# Side-chain requirements of a nanobody interface with a DUF7344 protein

The target was a DUF7344 domain-containing protein, represented by a sequence that may be only one domain of it.

Target sequence: MNANTRLDDLFSALADSDCRTVLYHFQESDDAVATLDELVELNGACEAENRDESQRRITLHHSVLPKLDDLDVVEYEPAEQRVQYRDPEWIEPLITEVKEFEKSA

The starting binder was a nanobody of 116 residues, numbered here sequentially along the chain and not by an antibody convention.

Starting sequence: QVQLVESGGGLVRTGGSLRLSCAASGSIFGLYLFKWYRQAPGLQREWIATIFGNMPPMYASSVEGRFTGSRENEETVYLYLNNLEPEDTAVYYCEVKFLDTGESYWGQGTQVTVSS

Backbone model:
């Protein structure tokens, strides 16, 4: 297994605040499945009113969720508006460390 | 603008040990990780270890059990090289990679030579 390449990919995803919001949701939830509508609402709650619902949806649908899907972090089914979290190796420790840093900041 | 300096390399006998240091200076803010790499003559650069926050370090299988990474503070990490073999002869490099910008900075490397 090439842990270095996988870690870089996961670290890159965590650099995107919209990706972090999605991943924090799944880490804190007992449910590994979410709808696009739920994530649009979640991202709006974490944002200081800088984007409207339509822009947040565009970002999640066209950028964030495809990126996480390409990395096998989630499985994104756009026709069903369904996002399923996959628990890839090493992402949980990264998510935890980044979350703790943001809370301290 | 970040500068990295590796140090601690040198000549050592088979079975010996060294401690490498990587010291970062400049604008070191935000979330970032350190990586150790090595490059032997004629070979591609090989990842060795990653050190991030308070996580246990991660290692390439080729060095696991013999090499130990650690963080001294926000700007300095170490790599302890134990039970060294001639095949460990290489230039050892440090990289720091920032989460928010995606930017990476590299040191000049420090030579480790293991004699039989």
């Amino acid at each position: 297994m090439n842990a270095n390449t996988r870690l870089d990919d996961l670290f890159s995803a965590l650099a995107d605040s919209d990706c972090r919001t999605v991943l924090y949701h799944f880490q804190e939830s007992d449910d590994a499945v979410a709808t696009l509508d739920e994530l649009v609402e979640l991202n709006g709650a974490c944002e200081a009113e800088n984007r409207d619902e339509s822009q947040r949806r565009i970002t999640l649908h066209h950028s964030v969720l495809p990126k996480l899907d390409d990395l096998d972090v989630v499985e994104y089914e756009p026709a069903e508006q369904r996002v399923q979290y996959r628990d890839p190796e090493w992402i949980e420790p990264l998510i935890t460390e980044v979350k703790e840093f943001e809370k301290s900041a | 603008q970040v500068q990295l300096v590796e140090s601690g390399g040198g000549l050592v006998r088979t079975g010996g040990s060294l401690r490498l240091s990587c010291a970062a200076s400049g604008s070191i803010f935000g979330l970032y990780l350190f990586k150790w790499y090595r490059q032997a003559p004629g070979l591609q650069r090989e990842w060795i270890a990653t050190i991030f926050g308070n996580m246990p370090p991660m290692y390439a299988s080729s060095v696991e059990g013999r090499f130990t990474g650690s963080r001294e503070n926000e700007e300095t990490v170490y790599l302890y090289l134990n039970n060294l073999e001639p095949e460990d002869t290489a230039v050892y490099y440090c990289e720091v990679k920032f989460l928010d910008t995606g930017e990476s900075y590299w040191g000049q490397g420090t030579q480790v030579t293991v004699s039989s």

The site was largely helical and drew on both ends of the target chain. N4, L7, D8, F11 and A15 came from the early part, while P93, L94, E97, V98, F101 and the loop residue W90 came from the late part. All structures and effects on binding were computed, not measured, and are presumably reasonable estimates. Each mutant was made from the running best and compared with it.

## The binder loops facing F11 and E97

The first mutant carried G to R at position 53, where the CDR2 glycine had only grazed the target's E97. The substitution was predicted to make the nanobody bind worse, and the starting design was kept. No reliable pose emerged. Although arginine could in principle pair with glutamate, the loop may have lacked room for it or needed a backbone shape that glycine adopts most easily.

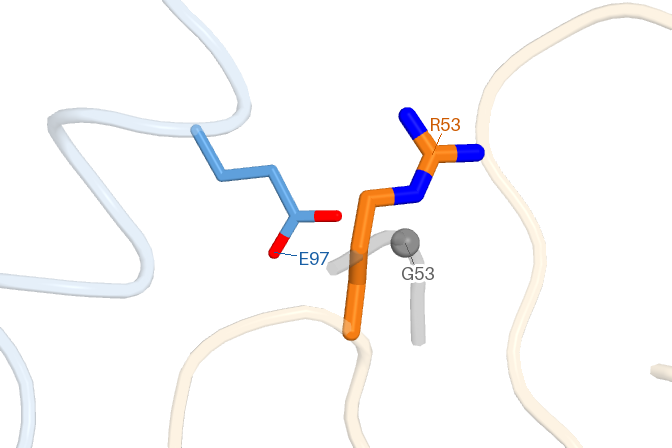
G to R at position 53 beside target E97, with the old side chain gray, the new one orange and target residues blue, as in all close-ups. Each close-up shows one of several predicted models, with close polar atoms joined by dashes; the text follows the consensus of the predictions, so the two can differ.

L to V at position 33 and N to Q at position 54 were examined together. In CDR1, L33 had packed against the target's F11, and in CDR2, N54 had formed a backbone hydrogen bond with its E97. Predicted binding was enhanced, and this mutant became the running best. V33 and Q54 preserved both interactions. The compact valine may have fitted the aromatic ring more neatly, but the contacts did not explain the gain, and neither substitution could be credited alone.

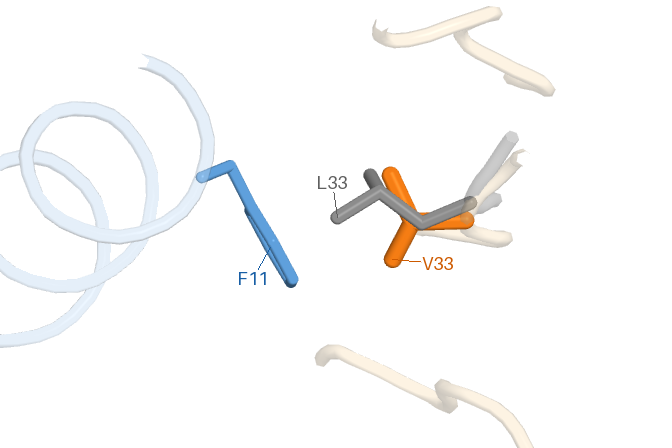
L to V at position 33, with target F11.

The next mutant combined G to N at position 53, near the target's E97, with L to D at position 99, whose CDR3 leucine had rested on the target's F11. Its modelled association was strongly disfavored relative to the running best, and no dependable pose was found. A carboxylate against a nonpolar ring would be costly to bury, although loss of the glycine could also have been responsible.

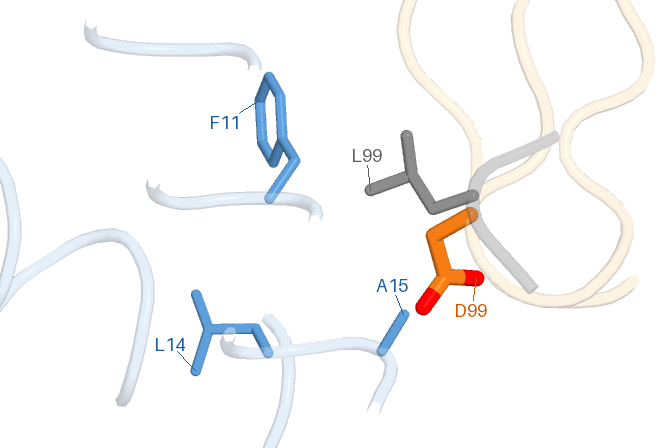
L to D at position 99, laid onto the earlier design's pose, with target F11, L14 and A15.

## The helical face of the site

In CDR1, L to Y at position 31 replaced a leucine lying against the target's V98 and F101. This was predicted to make the nanobody bind much worse. Y31 kept V98 but reached A15 in place of F101, while the binder's Q54 gained packing against E97. The rigid, hydroxyl-bearing ring apparently could not sit where leucine had.

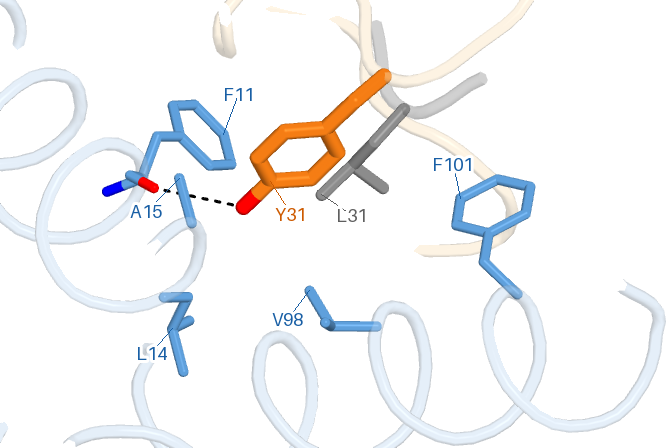
L to Y at position 31, with target F11, L14, A15, V98 and F101.

V to T at position 33 was examined next, at the valine touching the target's F11. Computed binding was diminished, although T33 still met the same ring. Threonine has nearly the shape of valine but exchanges a methyl for a hydroxyl, so added polarity at a hydrophobic contact was the likely cause.

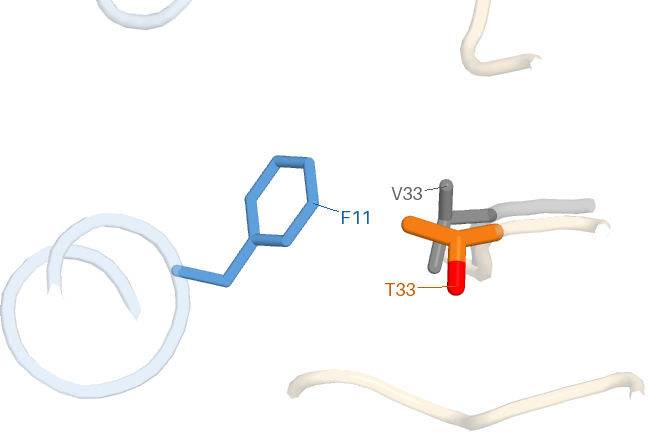
V to T at position 33, with target F11.

Another mutant carried G to T at position 53, the glycine at the edge of the target's E97. Its predicted association was far less favorable than that of the running best, and the complex could not be placed with confidence. Threonine branches next to the backbone and may have restricted a loop that relied on the freedom of glycine.

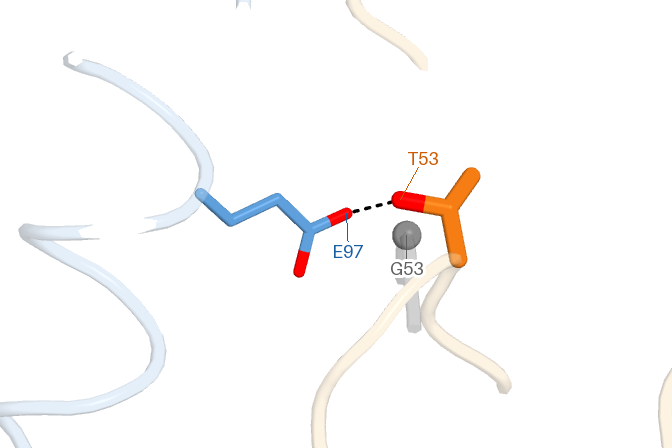
G to T at position 53, with target E97.

T to I at position 50 altered a CDR2 threonine that packed against the target's L7 and F11 in the running best. The substitution made the nanobody bind much worse in the prediction, with no trustworthy pose. Nonpolar neighbours might seem to invite isoleucine, but its extra bulk may have crowded the space, or the threonine hydroxyl may have supported the binder's own structure.

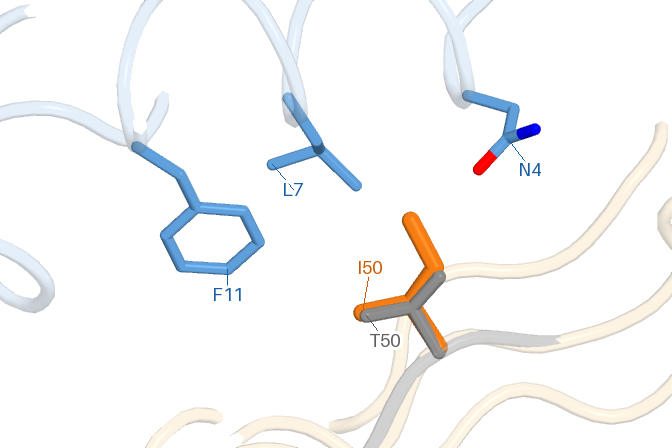
T to I at position 50, laid onto the earlier design's pose, with target N4, L7 and F11.

G to S at position 53 was then examined, placing a small side chain where glycine had brushed the target's E97. Predicted binding was greatly diminished, and the pose was again unresolved. Since serine fared badly along with threonine and arginine, the position probably required either glycine's backbone geometry or the complete absence of a side chain.

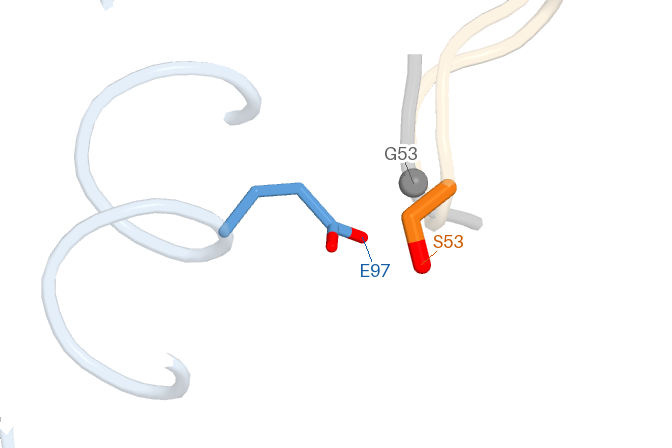
G to S at position 53, laid onto the earlier design's pose, with target E97.

The following mutant paired K to H at position 35 with G to R at position 53. The binder's K35 had hydrogen-bonded to the target's N4 and formed a salt bridge with D8, whereas G53 had scarcely reached E97. The computed association was strongly disfavored, and no convincing pose remained. Histidine, shorter and mostly neutral, would be a poor stand-in for lysine's charged tip. Its effect was not isolated, however, and R53 alone had already unsettled the starting design.

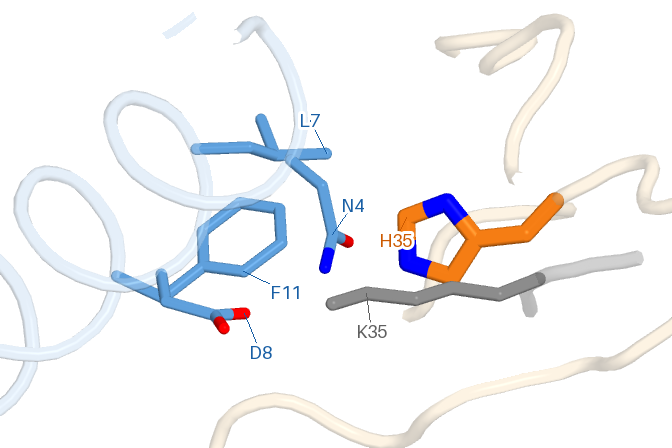
K to H at position 35, with target N4, L7, D8 and F11.

## The rim of the interface

In CDR3, D to E at position 100 lengthened an aspartate that had made no consistent contact with the target. The substitution was predicted to make the nanobody bind better, and it was carried into the new running best. E100 lightly touched the target's A15 and R20. The extra methylene probably brought the negative charge within reach of the arginine, although the contact was only marginal in this model.

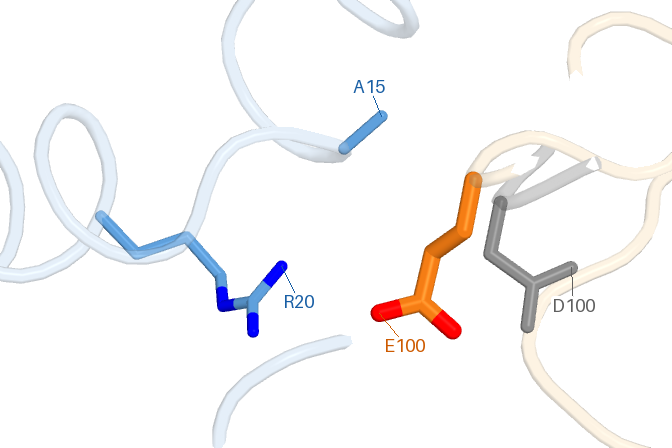
D to E at position 100, with target A15 and R20.

V to T at position 33 was examined again in this background, where valine still lay against the target's F11. Modelled binding was diminished. T33 retained the ring contact, but the binder's M55 lost its packing against E97. The agreement between backgrounds supported the inference that F11 preferred a nonpolar partner here.

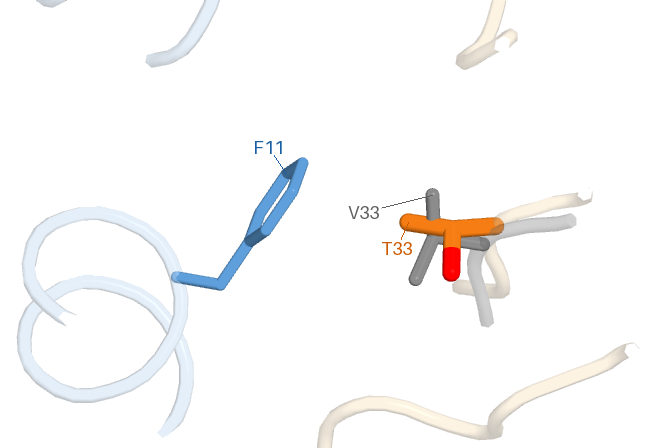
V to T at position 33 in the E100 background, with target F11.

A further mutant carried F to S at position 29, a CDR1 residue with no sustained target contact. Its predicted association was about on par with the running best, and the substitution was not retained. S29 also stayed clear of the target, which probably explained why so large a change in size and polarity mattered so little.

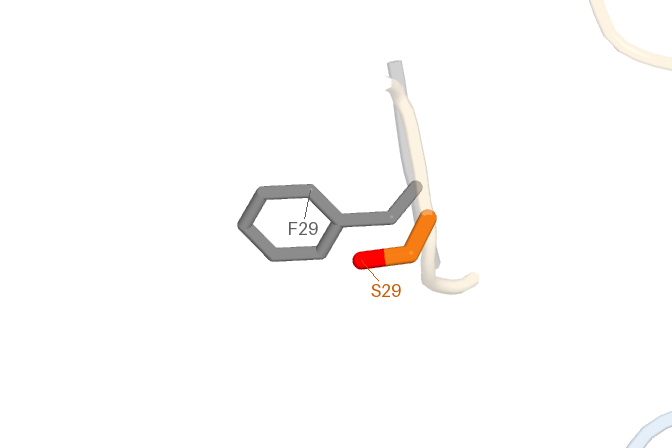
F to S at position 29, with no target residue close enough to be drawn.

M to T at position 55 shortened a CDR2 side chain that had packed against the target's P93, L94 and E97. This made the nanobody bind better by prediction, and the mutant became the running best. T55 touched the same residues, so the contacts alone gave no explanation. A compact, partly polar residue may have suited this mixed surface while giving up less flexibility than methionine on binding.

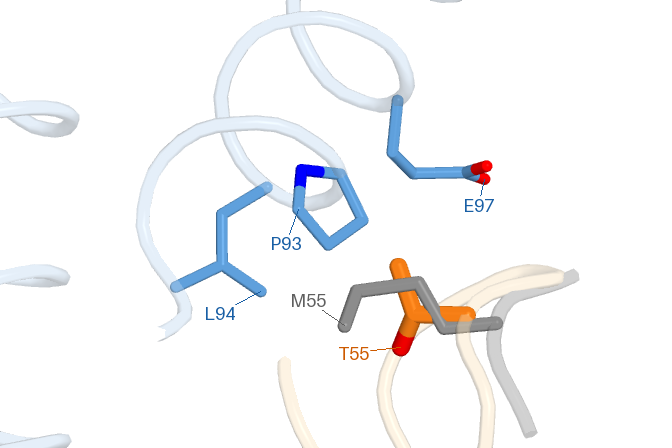
M to T at position 55, with target P93, L94 and E97.

## The P93 to F101 helix and the R20 edge

L to V at position 31 was examined at the leucine spanning the target's V98 and F101. Predicted binding was sharply diminished, and no credible pose was obtained. Valine is also hydrophobic, but it is shorter and branches closer to the backbone, so it may have failed to reach across this patch.

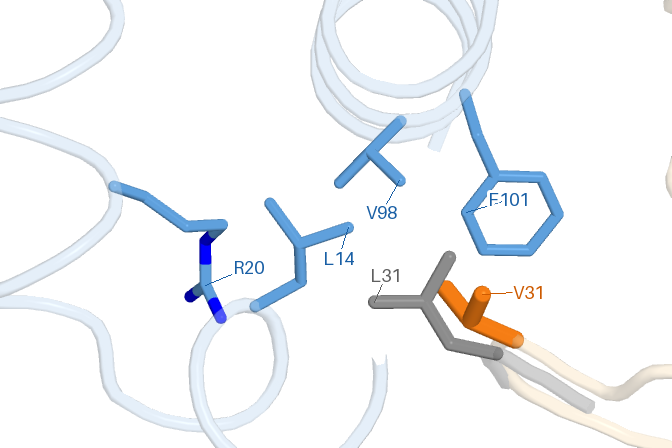
L to V at position 31, with target L14, R20, V98 and F101.

The next mutant combined Q to N at position 54 with T to F at position 55. Q54 had made the backbone hydrogen bond with the target's E97, and T55 had rested on P93, L94 and E97. The modelled association was heavily disfavored relative to the running best. N54 kept the hydrogen bond, F55 held P93 and L94 but lost E97, and the binder's Y32 gained contact with F101. The bulky ring may have shifted the loop, but its effect could not be separated from the return to asparagine.

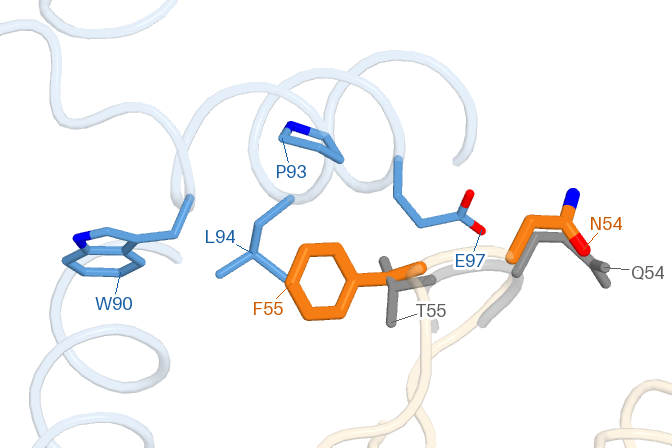
T to F at position 55 and Q to N at position 54, with target W90, P93, L94 and E97.

L to F at position 31 put an aromatic ring in place of the leucine contacting the target's V98 and F101. The nanobody was predicted to bind worse. F31 kept both partners, but contacts moved elsewhere. The binder's W47 took up the target's L7 as T50 lost it, and the binder's K97 gained a salt bridge to D8. The binder's E100 lost the salt bridge that it formed with R20 in the running best. The ring probably nudged the whole nanobody, and with the tyrosine and valine results this suggested a requirement for leucine's particular shape.

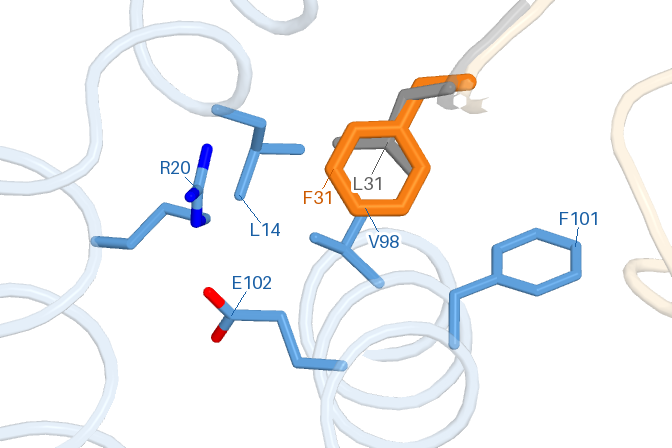
L to F at position 31, with target L14, R20, V98, F101 and E102.

G to T at position 30 and E to G at position 100 were examined together. The binder's G30 had skimmed the target's F101, and its E100 had formed the salt bridge with R20. Computed binding was diminished. T30 still only skimmed F101, G100 merely brushed A15, and the binder's K97 gained a salt bridge to D8. Losing the R20 pairing was a plausible cause, consistent with the earlier gain from glutamate, but a cost from T30 could not be excluded.

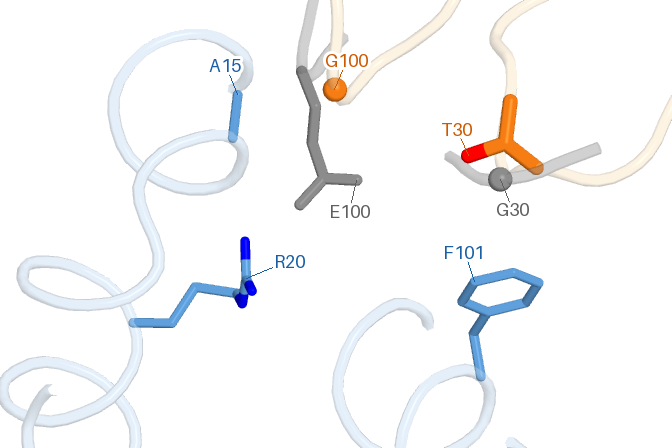
E to G at position 100 and G to T at position 30, with target A15, R20 and F101.

## What the target wants from a binder

The best design overall carried L to V at position 33, N to Q at position 54, M to T at position 55 and D to E at position 100. It was predicted to bind far better than the starting nanobody, with moderate confidence in the modelled interface.

Final sequence: QVQLVESGGGLVRTGGSLRLSCAASGSIFGLYVFKWYRQAPGLQREWIATIFGQTPPMYASSVEGRFTGSRENEETVYLYLNNLEPEDTAVYYCEVKFLETGESYWGQGTQVTVSS

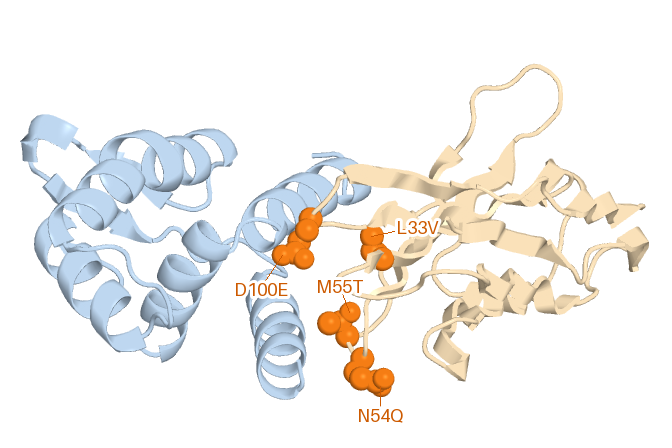
The final complex, with the target pale blue, the binder pale orange and the side chains that differ from the start shown as orange spheres.

The predictions favored a closely fitted, mostly nonpolar core. The binder's V33, T50, F52 and L99 surrounded the target's F11, and its L31 covered V98 and F101. Position 31 did best with leucine, position 33 with a small nonpolar residue, and position 50 with threonine over isoleucine. The binder's F52 also reached L94, E97 and V98, its M58 covered L7 and W90, and its framework W47 met A3 and N4, although none of these three was varied.

Around that core, the models favored lysine at position 35 for the target's N4 and D8, and glutamate at position 100 for its R20. Beside the target's E97, they favored glycine at position 53, a backbone hydrogen bond from position 54 and a compact threonine at position 55. Position 29 tolerated serine. The predictions argued against adding a side chain at position 53, shortening L31 or making it aromatic, enlarging T50 and placing a hydroxyl at position 33. Less certainly, because these changes came only in pairs, they also argued against a charge at position 99, a bulky ring at position 55 and removal of the charge at position 35 or 100.